# Editing a minibinder against Neisseria TlpA

The target is the thiol:disulfide interchange protein TlpA from Neisseria.

Target sequence: MQKKKWYSWLKEGLKLLVFILLISISLDWWRKPKEPENFAQQALLTLSQHDITLAEFSQDHVAVLYFWGSWCGICKHTSPTVEKLRANGIPVLSVALSSGSDEEVRQYLHQHNLQFDTVSDPQGLLAKQWQIAVTPTIVLLKNGKILHSTSGISSYWGLRTRIGLFNLVY

Starting binder: RRRIRRRIMIILQIIVGIAQINQVQYYDPDDDDDGKVRRRAIAEIRIVLLFALIMTLLTYYDDDD

The predicted pose of the binder on its target:
Amino acid sequence: MQKKKWYSWLKEGLKLLVFILLISISLDWWRKPKEPENFAQQALLTLSQHDITLAEFSQDHVAVLYFWGSWCGICKHTSPTVEKLRANGIPVLSVALSSGSDEEVRQYLHQHNLQFDTVSDPQGLLAKQWQIAVTPTIVLLKNGKILHSTSGISSYWGLRTRIGLFNLVY
Amino acid sequence: RRRIRRRIMIILQIIVGIAQINQVQYYDPDDDDDGKVRRRAIAEIRIVLLFALIMTLLTYYDDDD
């Protein structure tokens, strides 16, 4: 009796897990940013005055492109995870969407102990080019090519595993 | 009863799906049309409902075992 009841609930639990995974994959696909033409060669100026391209930034290594905003409450949970990736040697470039002046963005980064290099997009021009519909959005790229994107709360080890796999495969 | 368990699982699927939708903040760089954000949210809800329907149909088929 208990064995059949327990097995029945295990089957329902497995079905719910499958549902969660399918929804997660489908929403990431639906939310996927659309890269602009020649995005890898577009010169970007960071708040630390580095003039870089995404091709240079992601040369021979998986790198992280992180879209966020100071108005985004959920980004408070994802930004520390992205900072931990940076602190552990993964190249990170962030884009602060509609987050005010350069100084306001610098103050936010300092207040939240975030050291990843940041491109400020106060008017949302980069967001329009990339068709960013939600934040937080994380894009993994290598050699100027997009490998993966995900939106929402992400775990450090979940992201680290995906980065390691993509470095191995690509 | 099997029927009650299935209703509980459907409700849980919808709750979990809505929670996954709420893990993001919708963004419109033009900031001039609340309709775009609403249409986006409705589209994501439709995705959740579609998968909930699919899972319900799959469980119906599997219940013959």

All structures and binding outcomes here are computed predictions, and none was measured in an experiment.

## Step 1: Tyr27Met/Arg40Trp

Relative to the baseline, the starting binder, Tyr27Met/Arg40Trp greatly weakened the predicted association. The binder's loop residue Tyr27 had rested against the target's Trp71, Leu97, Ser98 and Ala127, hydrogen bonding to Ser98 and, backbone to backbone, to Ala133. Arg40, in the binder's second helix, had touched the target's Trp30 and Ala133 and hydrogen bonded to the Trp30 backbone. Methionine lacks tyrosine's ring and hydroxyl, but no reliable pose emerged to show which edit mattered.

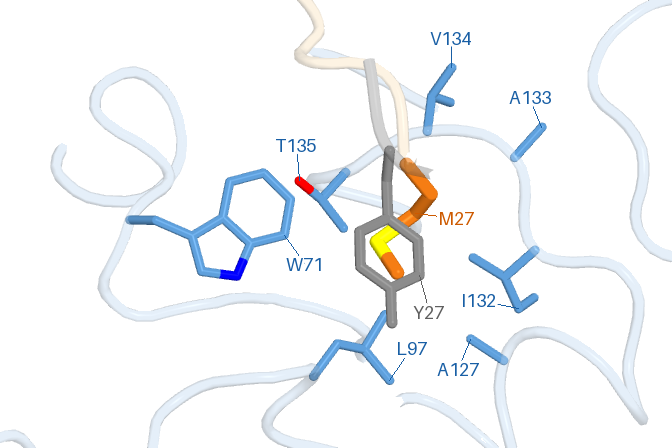
Tyr27Met near the target's Trp71, Leu97 and Ala127, with the old side chain gray, the new one orange and target residues blue. Throughout, dashed lines are the polar contacts of just the one model drawn; the text counts only contacts that most of the models share.

## Step 2: Gln23Ile/Gln25Tyr

With Gln23Ile/Gln25Tyr in place, the binder underperformed the baseline in the prediction and could not be placed with confidence. Gln23, in the first helix, had only grazed the target around Gly152 and Ile153. Gln25, in the loop, had lain against the target's Trp71 and Cys72, pairing its backbone with Thr135. A bulky ring there may have disturbed that pairing.

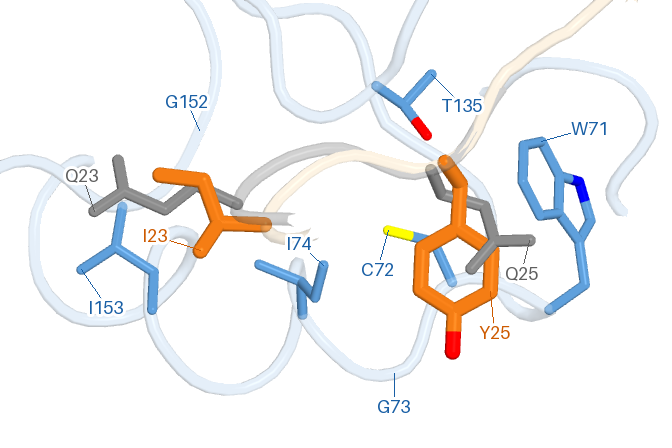
Gln25Tyr and Gln23Ile with the target's Trp71, Cys72, Thr135 and Ile153.

## Step 3: Tyr27His/Phe51Tyr/Ala52Leu

With Tyr27His/Phe51Tyr/Ala52Leu, the binder was predicted to bind much less tightly, and its pose was uncertain. Histidine kept a ring at 27 but shortened its reach toward the target's Ser98. In the second helix, Phe51 had sat against the target's Phe19, Leu22, Ile23 and Ser26, and Ala52 against Phe19. Both grew, so crowding was another possible cause.

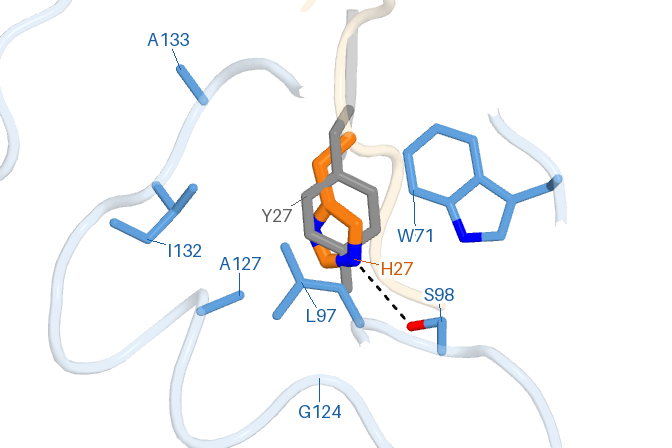
Tyr27His beside the target's Trp71, Leu97, Ser98 and Ala127.

## Step 4: Gln25Asp/Glu44Asp

Gln25Asp/Glu44Asp weakened the modelled association relative to the baseline, leaving no dependable pose. Glu44, in the second helix, had formed a salt bridge with the target's Arg31 while touching Leu27 and Trp30. Aspartate keeps the charge but is one carbon shorter and may have fallen short. At 25, it also introduced a charge where neutral glutamine had met the target's Trp71.

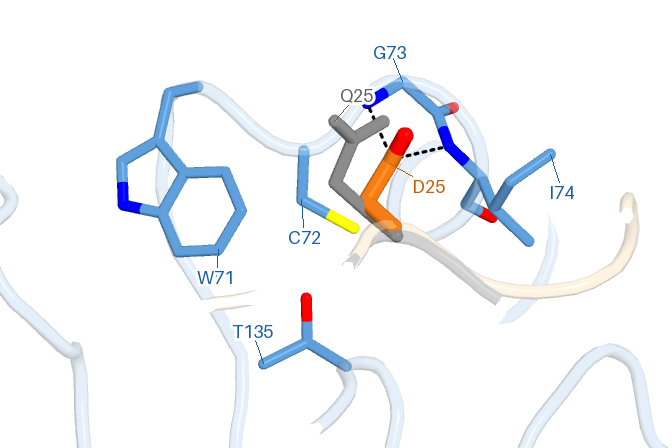
Gln25Asp near the target's Trp71, Cys72 and Thr135.

## Step 5: Tyr27Asn/Asp62Glu

Carrying Tyr27Asn/Asp62Glu, the binder fell far below the baseline in predicted binding and had no well-defined position. Asp62, near the end of the second helix, had made no consistent target contact, and glutamate is a mild substitute. Suspicion therefore fell on Asn27, which offers little of the surface that tyrosine had laid against the target's Trp71 and Leu97.

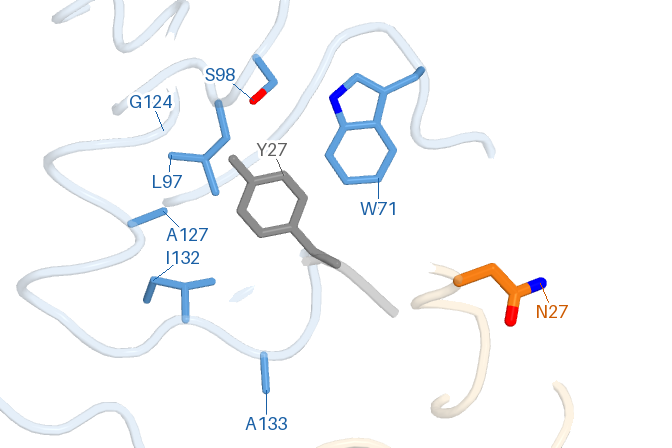
Tyr27Asn laid onto the earlier design's pose, near the target's Trp71, Leu97 and Ser98.

## Step 6: Gly17Tyr/Tyr26Phe

With Gly17Tyr/Tyr26Phe, the binder was expected to bind less tightly. Gly17, in the first helix, had just brushed the target's Phe19, and the loop's Tyr26 had leaned on the target's Val134. Phenylalanine should still suit a valine, whereas a large ring in place of glycine could crowd the neighboring helices. Without a trustworthy pose, that remained a guess.

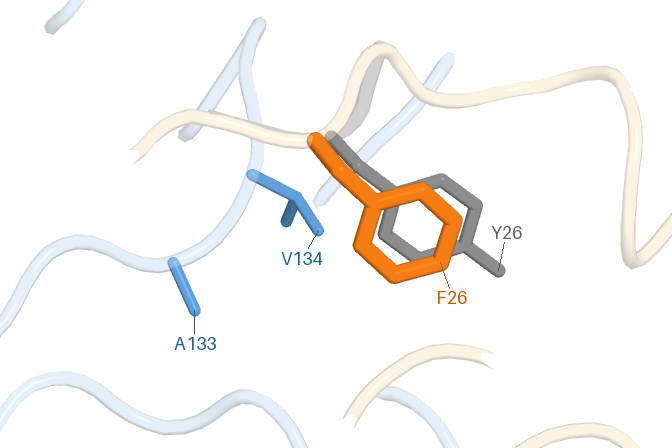
Tyr26Phe beside the target's Ala133 and Val134.

## Step 7: Met9Gly/Arg40Pro

Relative to the baseline, Met9Gly/Arg40Pro weakened the computed association, and the docking became uncertain. Glycine removed the first-helix side chain that had touched the target's Glu12, and proline could not reproduce arginine's hydrogen bond to the target's Trp30. Both residues also tend to destabilize helices, so the binder's own fold may have suffered.

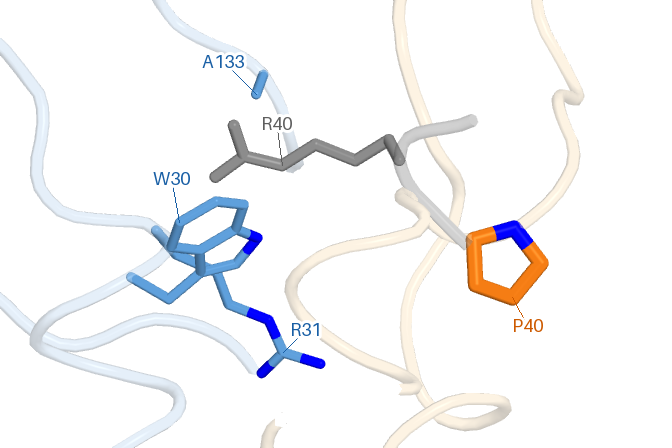
Arg40Pro laid onto the earlier design's pose, near the target's Trp30, Arg31 and Ala133.

## Step 8: Tyr27Ile

With Tyr27Ile alone, the binder underperformed the baseline in the model and found no convincing pose. This isolated position 27. Isoleucine is hydrophobic, but it has neither a flat face for the target's Trp71 and Leu97 nor a hydroxyl for Ser98. Together with the methionine, histidine and asparagine variants, it suggested that this site needs tyrosine's combination of size, shape and polarity.

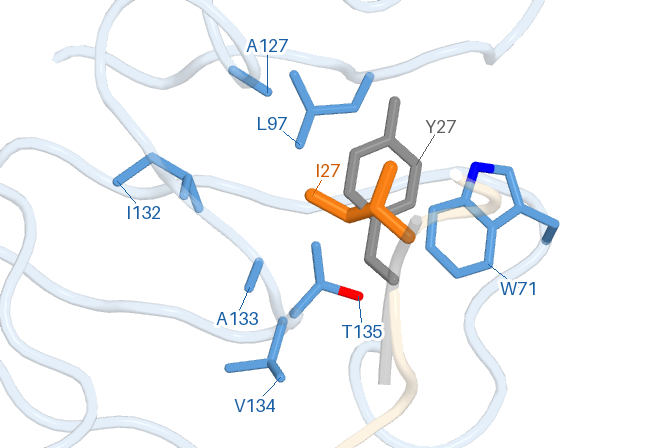
Tyr27Ile among the target's Trp71, Leu97, Ala127 and Ile132.

## Step 9: Gln23Arg/Tyr26Ala/Arg40Met

With Gln23Arg/Tyr26Ala/Arg40Met, the binder was predicted to bind far less tightly. Alanine removed the ring that had covered the target's Val134, methionine gave up the side-chain hydrogen bond to the target's Trp30, and arginine put a long, charged group where Gln23 had made only glancing contact. The complex was too uncertain to separate these effects.

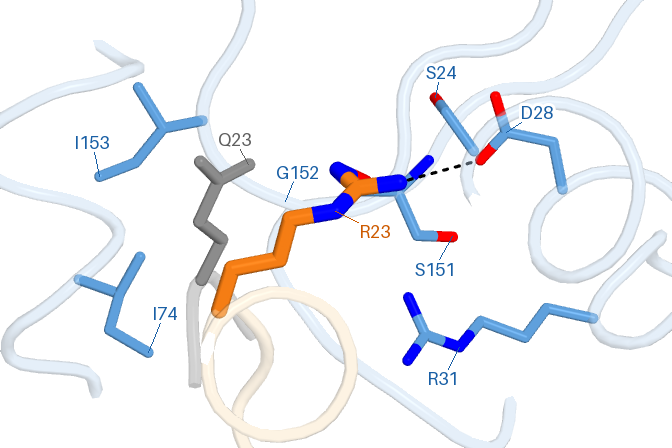
Gln23Arg with the target's Asp28, Arg31, Gly152 and Ile153.

## Step 10: Met9Phe/Ile21Tyr/Arg40Gln

Met9Phe/Ile21Tyr/Arg40Gln weakened the predicted association compared with the baseline, and no credible pose was found. The first helix gained rings at 9, by the target's Glu12, and at 21, where isoleucine had skimmed the target's Leu27 and Arg31. Glutamine shortened and neutralized the side chain facing the target's Trp30. The earlier contacts did not single out a cause.

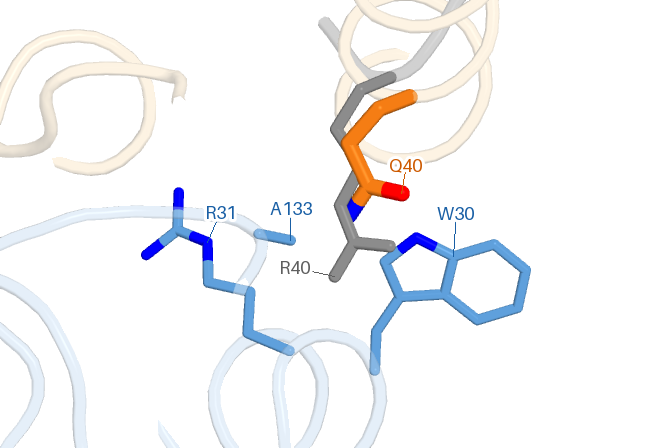
Arg40Gln near the target's Trp30, Arg31 and Ala133.

## Step 11: Met9Leu

With Met9Leu in place, the binder roughly matched the baseline in predicted binding. Leucine touched the target's Glu12 as methionine had, which made sense for a similarly sized, helix-friendly residue. Elsewhere, the binder's Gln13 gained contact with the target's Ile23 while Gln20 and Val48 lost it, among other small shifts. The edit was not kept.

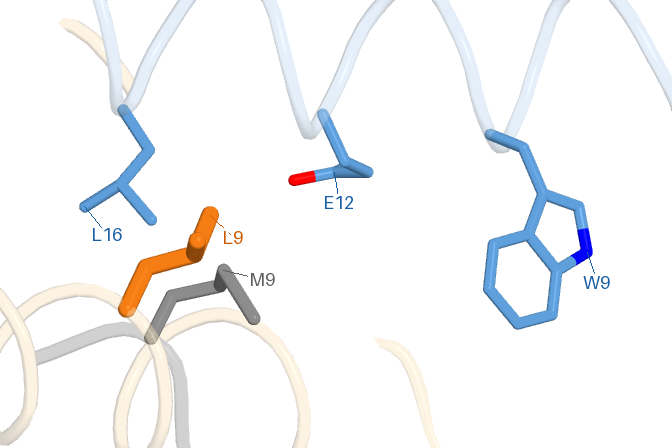
Met9Leu beside the target's Trp9, Glu12 and Leu16.

## Step 12: Glu44Asp/Ala52Lys/Asp62Val

With Glu44Asp/Ala52Lys/Asp62Val, the binder appeared in the prediction to bind less tightly, with its placement unresolved. Aspartate again shortened the acid that had paired with the target's Arg31, and lysine brought a charge up to the target's nonpolar Phe19. Either seemed a likelier cause than the edit at 62, which had no regular partner.

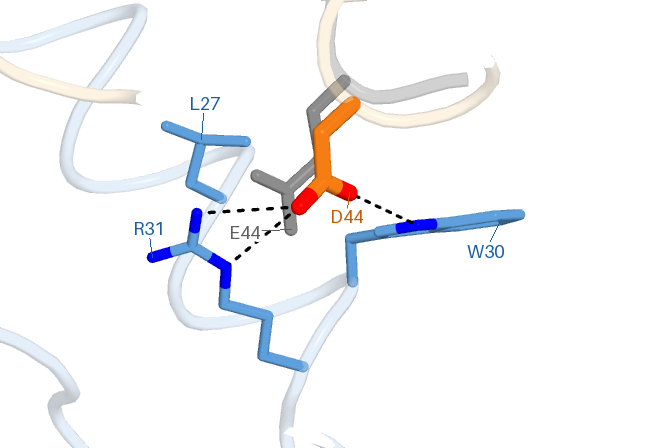
Glu44Asp with the target's Leu27, Trp30 and Arg31.

## Step 13: Arg5Ser/Val24Tyr

Relative to the baseline, Arg5Ser/Val24Tyr sharply weakened the modelled association and left the pose in doubt. Arg5, in the first helix, had formed a salt bridge with the target's Glu12, hydrogen bonded to Ser8 and touched Trp9. Serine cannot supply that charge or reach. The loop's Val24 had nestled among the target's Arg31, Val134 and Ser151, where tyrosine may have been too large.

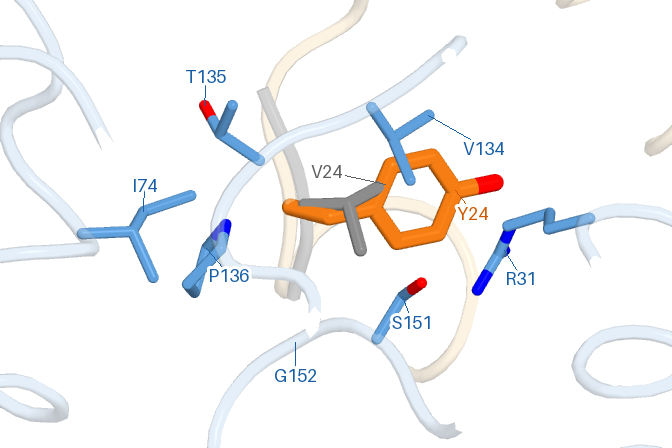
Val24Tyr among the target's Arg31, Val134 and Ser151.

## Step 14: Arg40Gln/Phe51His

With Arg40Gln/Phe51His in place, the binder outperformed the baseline in the prediction. His51 kept phenylalanine's contacts with the target's Phe19, Leu22 and Ile23 and added a hydrogen bond to Ser26. A small polar ring plausibly suited this greasy patch with a hydroxyl at its edge.

Gln40 still touched the target's Ala133 but lost Trp30, as did Glu44, while Gln25 picked up the target's Ile74. Arginine was evidently dispensable at 40, though neither edit was tested alone. Both went into the new baseline.

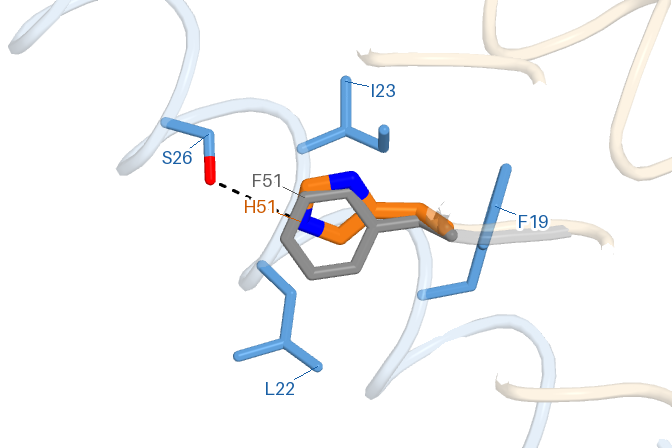
Phe51His against the target's Phe19, Leu22, Ile23 and Ser26.

## Step 15: Tyr26Pro/Thr59Asp

With Tyr26Pro/Thr59Asp, the binder was expected to bind much less tightly than the new baseline, and no pose stood out. Proline removed the ring against the target's Val134 and may have distorted the loop between residues 25 and 27, whose backbones both bonded to the target. Thr59, in the second helix, had touched the target's Lys15, and any attraction from aspartate did not rescue the pair.

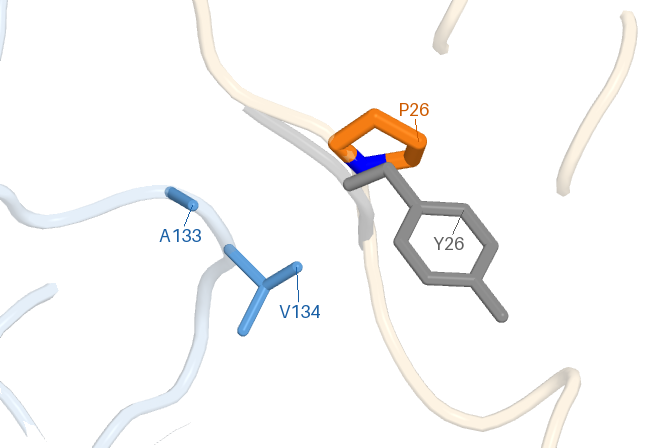
Tyr26Pro near the target's Ala133 and Val134.

## Step 16: Asn22Asp/Asp30Asn/Thr59Ser

Asn22Asp/Asp30Asn/Thr59Ser greatly weakened the computed association relative to the baseline, with no reliable complex to inspect. Neutralizing the loop's Asp30 removed the charge behind its salt bridge with the target's Lys128. Asp22 added a charge to the first helix where asparagine had grazed the target's Ile74, and serine trimmed the side chain by the target's Lys15. The salt bridge was a plausible but unproven cause.

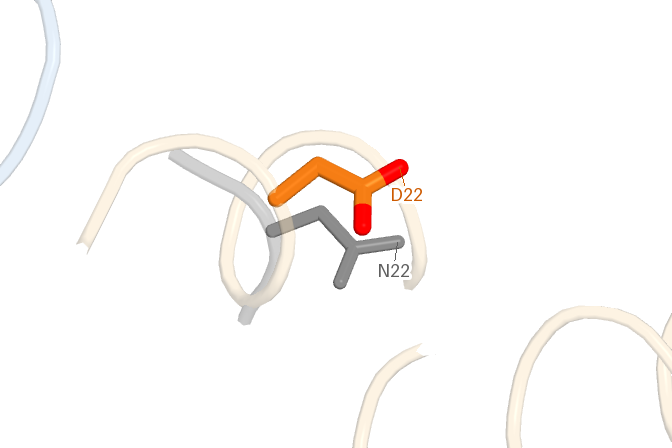
Asn22Asp, with no target residue close enough to be drawn.

## Step 17: Met55Phe

With Met55Phe, the binder outperformed the baseline in predicted binding. Methionine, in the second helix, had touched the target's Lys15 and Phe19. Phenylalanine kept those contacts and also reached Val18, probably because its broad ring covered more of this hydrophobic helix face. Elsewhere, the backbone of the binder's Gln20 gained a hydrogen bond to the target's Arg31. This gain belonged to a single edit, which was carried forward.

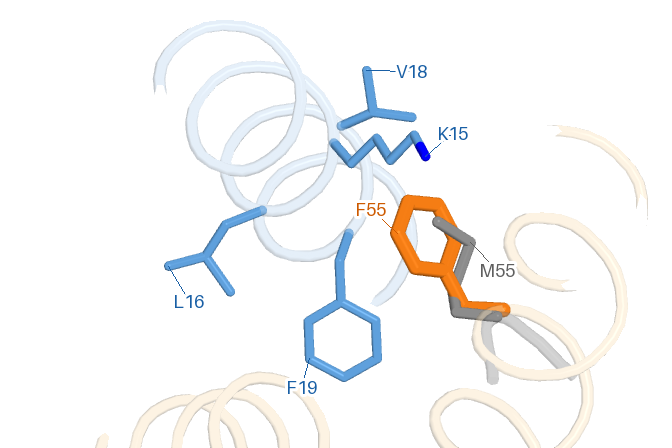
Met55Phe against the target's Lys15, Val18 and Phe19.

## Step 18: Gln20Trp/His51Phe

With Gln20Trp/His51Phe, the binder was predicted to bind less tightly than the baseline. Gln20, in the first helix, had touched the target's Ile23 and hydrogen bonded to Ser24 and the Ile20 backbone. Tryptophan traded those bonds for packing against Ile20, Ile23, Ser24 and Leu27, keeping the backbone bond to Arg31.

Restoring Phe51 removed the hydrogen bond to the target's Ser26. The binder's Val16 and Gln23 gained contacts, but Phe55 and Thr59 lost the target's Lys15. The result fitted a preference for histidine at 51, although tryptophan's bulk could also have contributed.

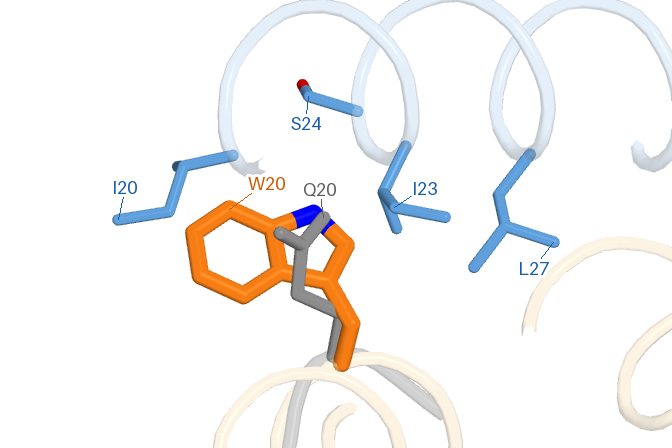
Gln20Trp beside the target's Ile20, Ile23, Ser24 and Leu27.

## Step 19: Gln20Phe/Ala43Gly/Ala52Val

Relative to the baseline, Gln20Phe/Ala43Gly/Ala52Val strengthened the predicted association, and all three edits were kept. Phe20 replaced glutamine's side-chain hydrogen bonds with packing on the target's Ile20, Ile23, Ser24 and Leu27, a largely nonpolar surface likely to suit a ring. Val52 touched the target's Phe19 as alanine had, while Gly43, in the second helix, gave up most of alanine's contact with the target's Trp30. The backbone of the binder's Gln40 gained a hydrogen bond to Trp30, and Val16 shifted from the target's Ile20 to Phe19.

Tryptophan had reached the same residues as Phe20, and both variants lost contact with the target's Lys15, so neither feature explained their opposite outcomes. Ring size, the retained His51 or the accompanying edits could have made the difference.

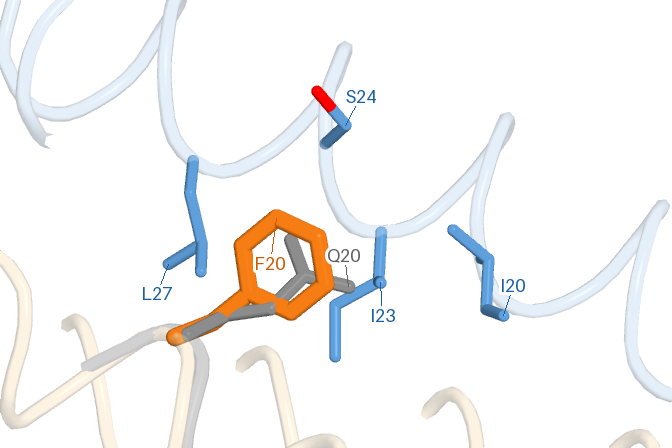
Gln20Phe against the target's Ile20, Ile23, Ser24 and Leu27.

## What the predictions favor against TlpA

The best design carried Gln20Phe/Arg40Gln/Ala43Gly/Phe51His/Ala52Val/Met55Phe. It had a confidently modelled interface and was predicted to bind far better than the starting binder.

Final binder: RRRIRRRIMIILQIIVGIAFINQVQYYDPDDDDDGKVRRQAIGEIRIVLLHVLIFTLLTYYDDDD

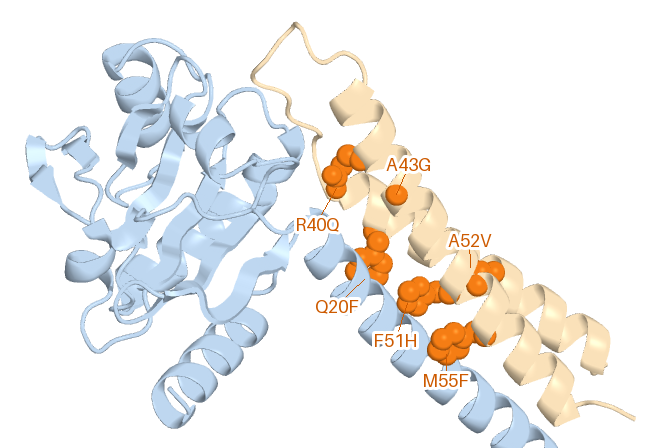
The final complex, with the target pale blue, the binder pale orange and the side chains that differ from the start as orange spheres.

The predictions favored keeping the binder's loop intact: compact Val24, neutral Gln25, a ring at 26 against the target's Val134, and Tyr27 by the target's Trp71 and Ser98, with backbone bonds to Thr135 and Ala133. The evidence was strongest for Tyr27, the only one edited alone.

Along the target's helix from Val18 to Leu27, they favored nonpolar coverage by the binder's Phe55, Phe20 and Val52, with His51 supplying a polar ring for the target's Ser26. Only Phe55 earned individual credit. Position 40 accepted glutamine, and position 9 accepted leucine.

The best design also retained salt bridges from the binder's Arg5, Asp30 and Glu44 to the target's Glu12, Lys128 and Arg31, respectively. The predictions argued against replacing Tyr27 and, less firmly because those edits came in groups, against shortening or neutralizing these charged side chains, introducing proline at 26 or 40, or putting bulky rings at 24 or 25.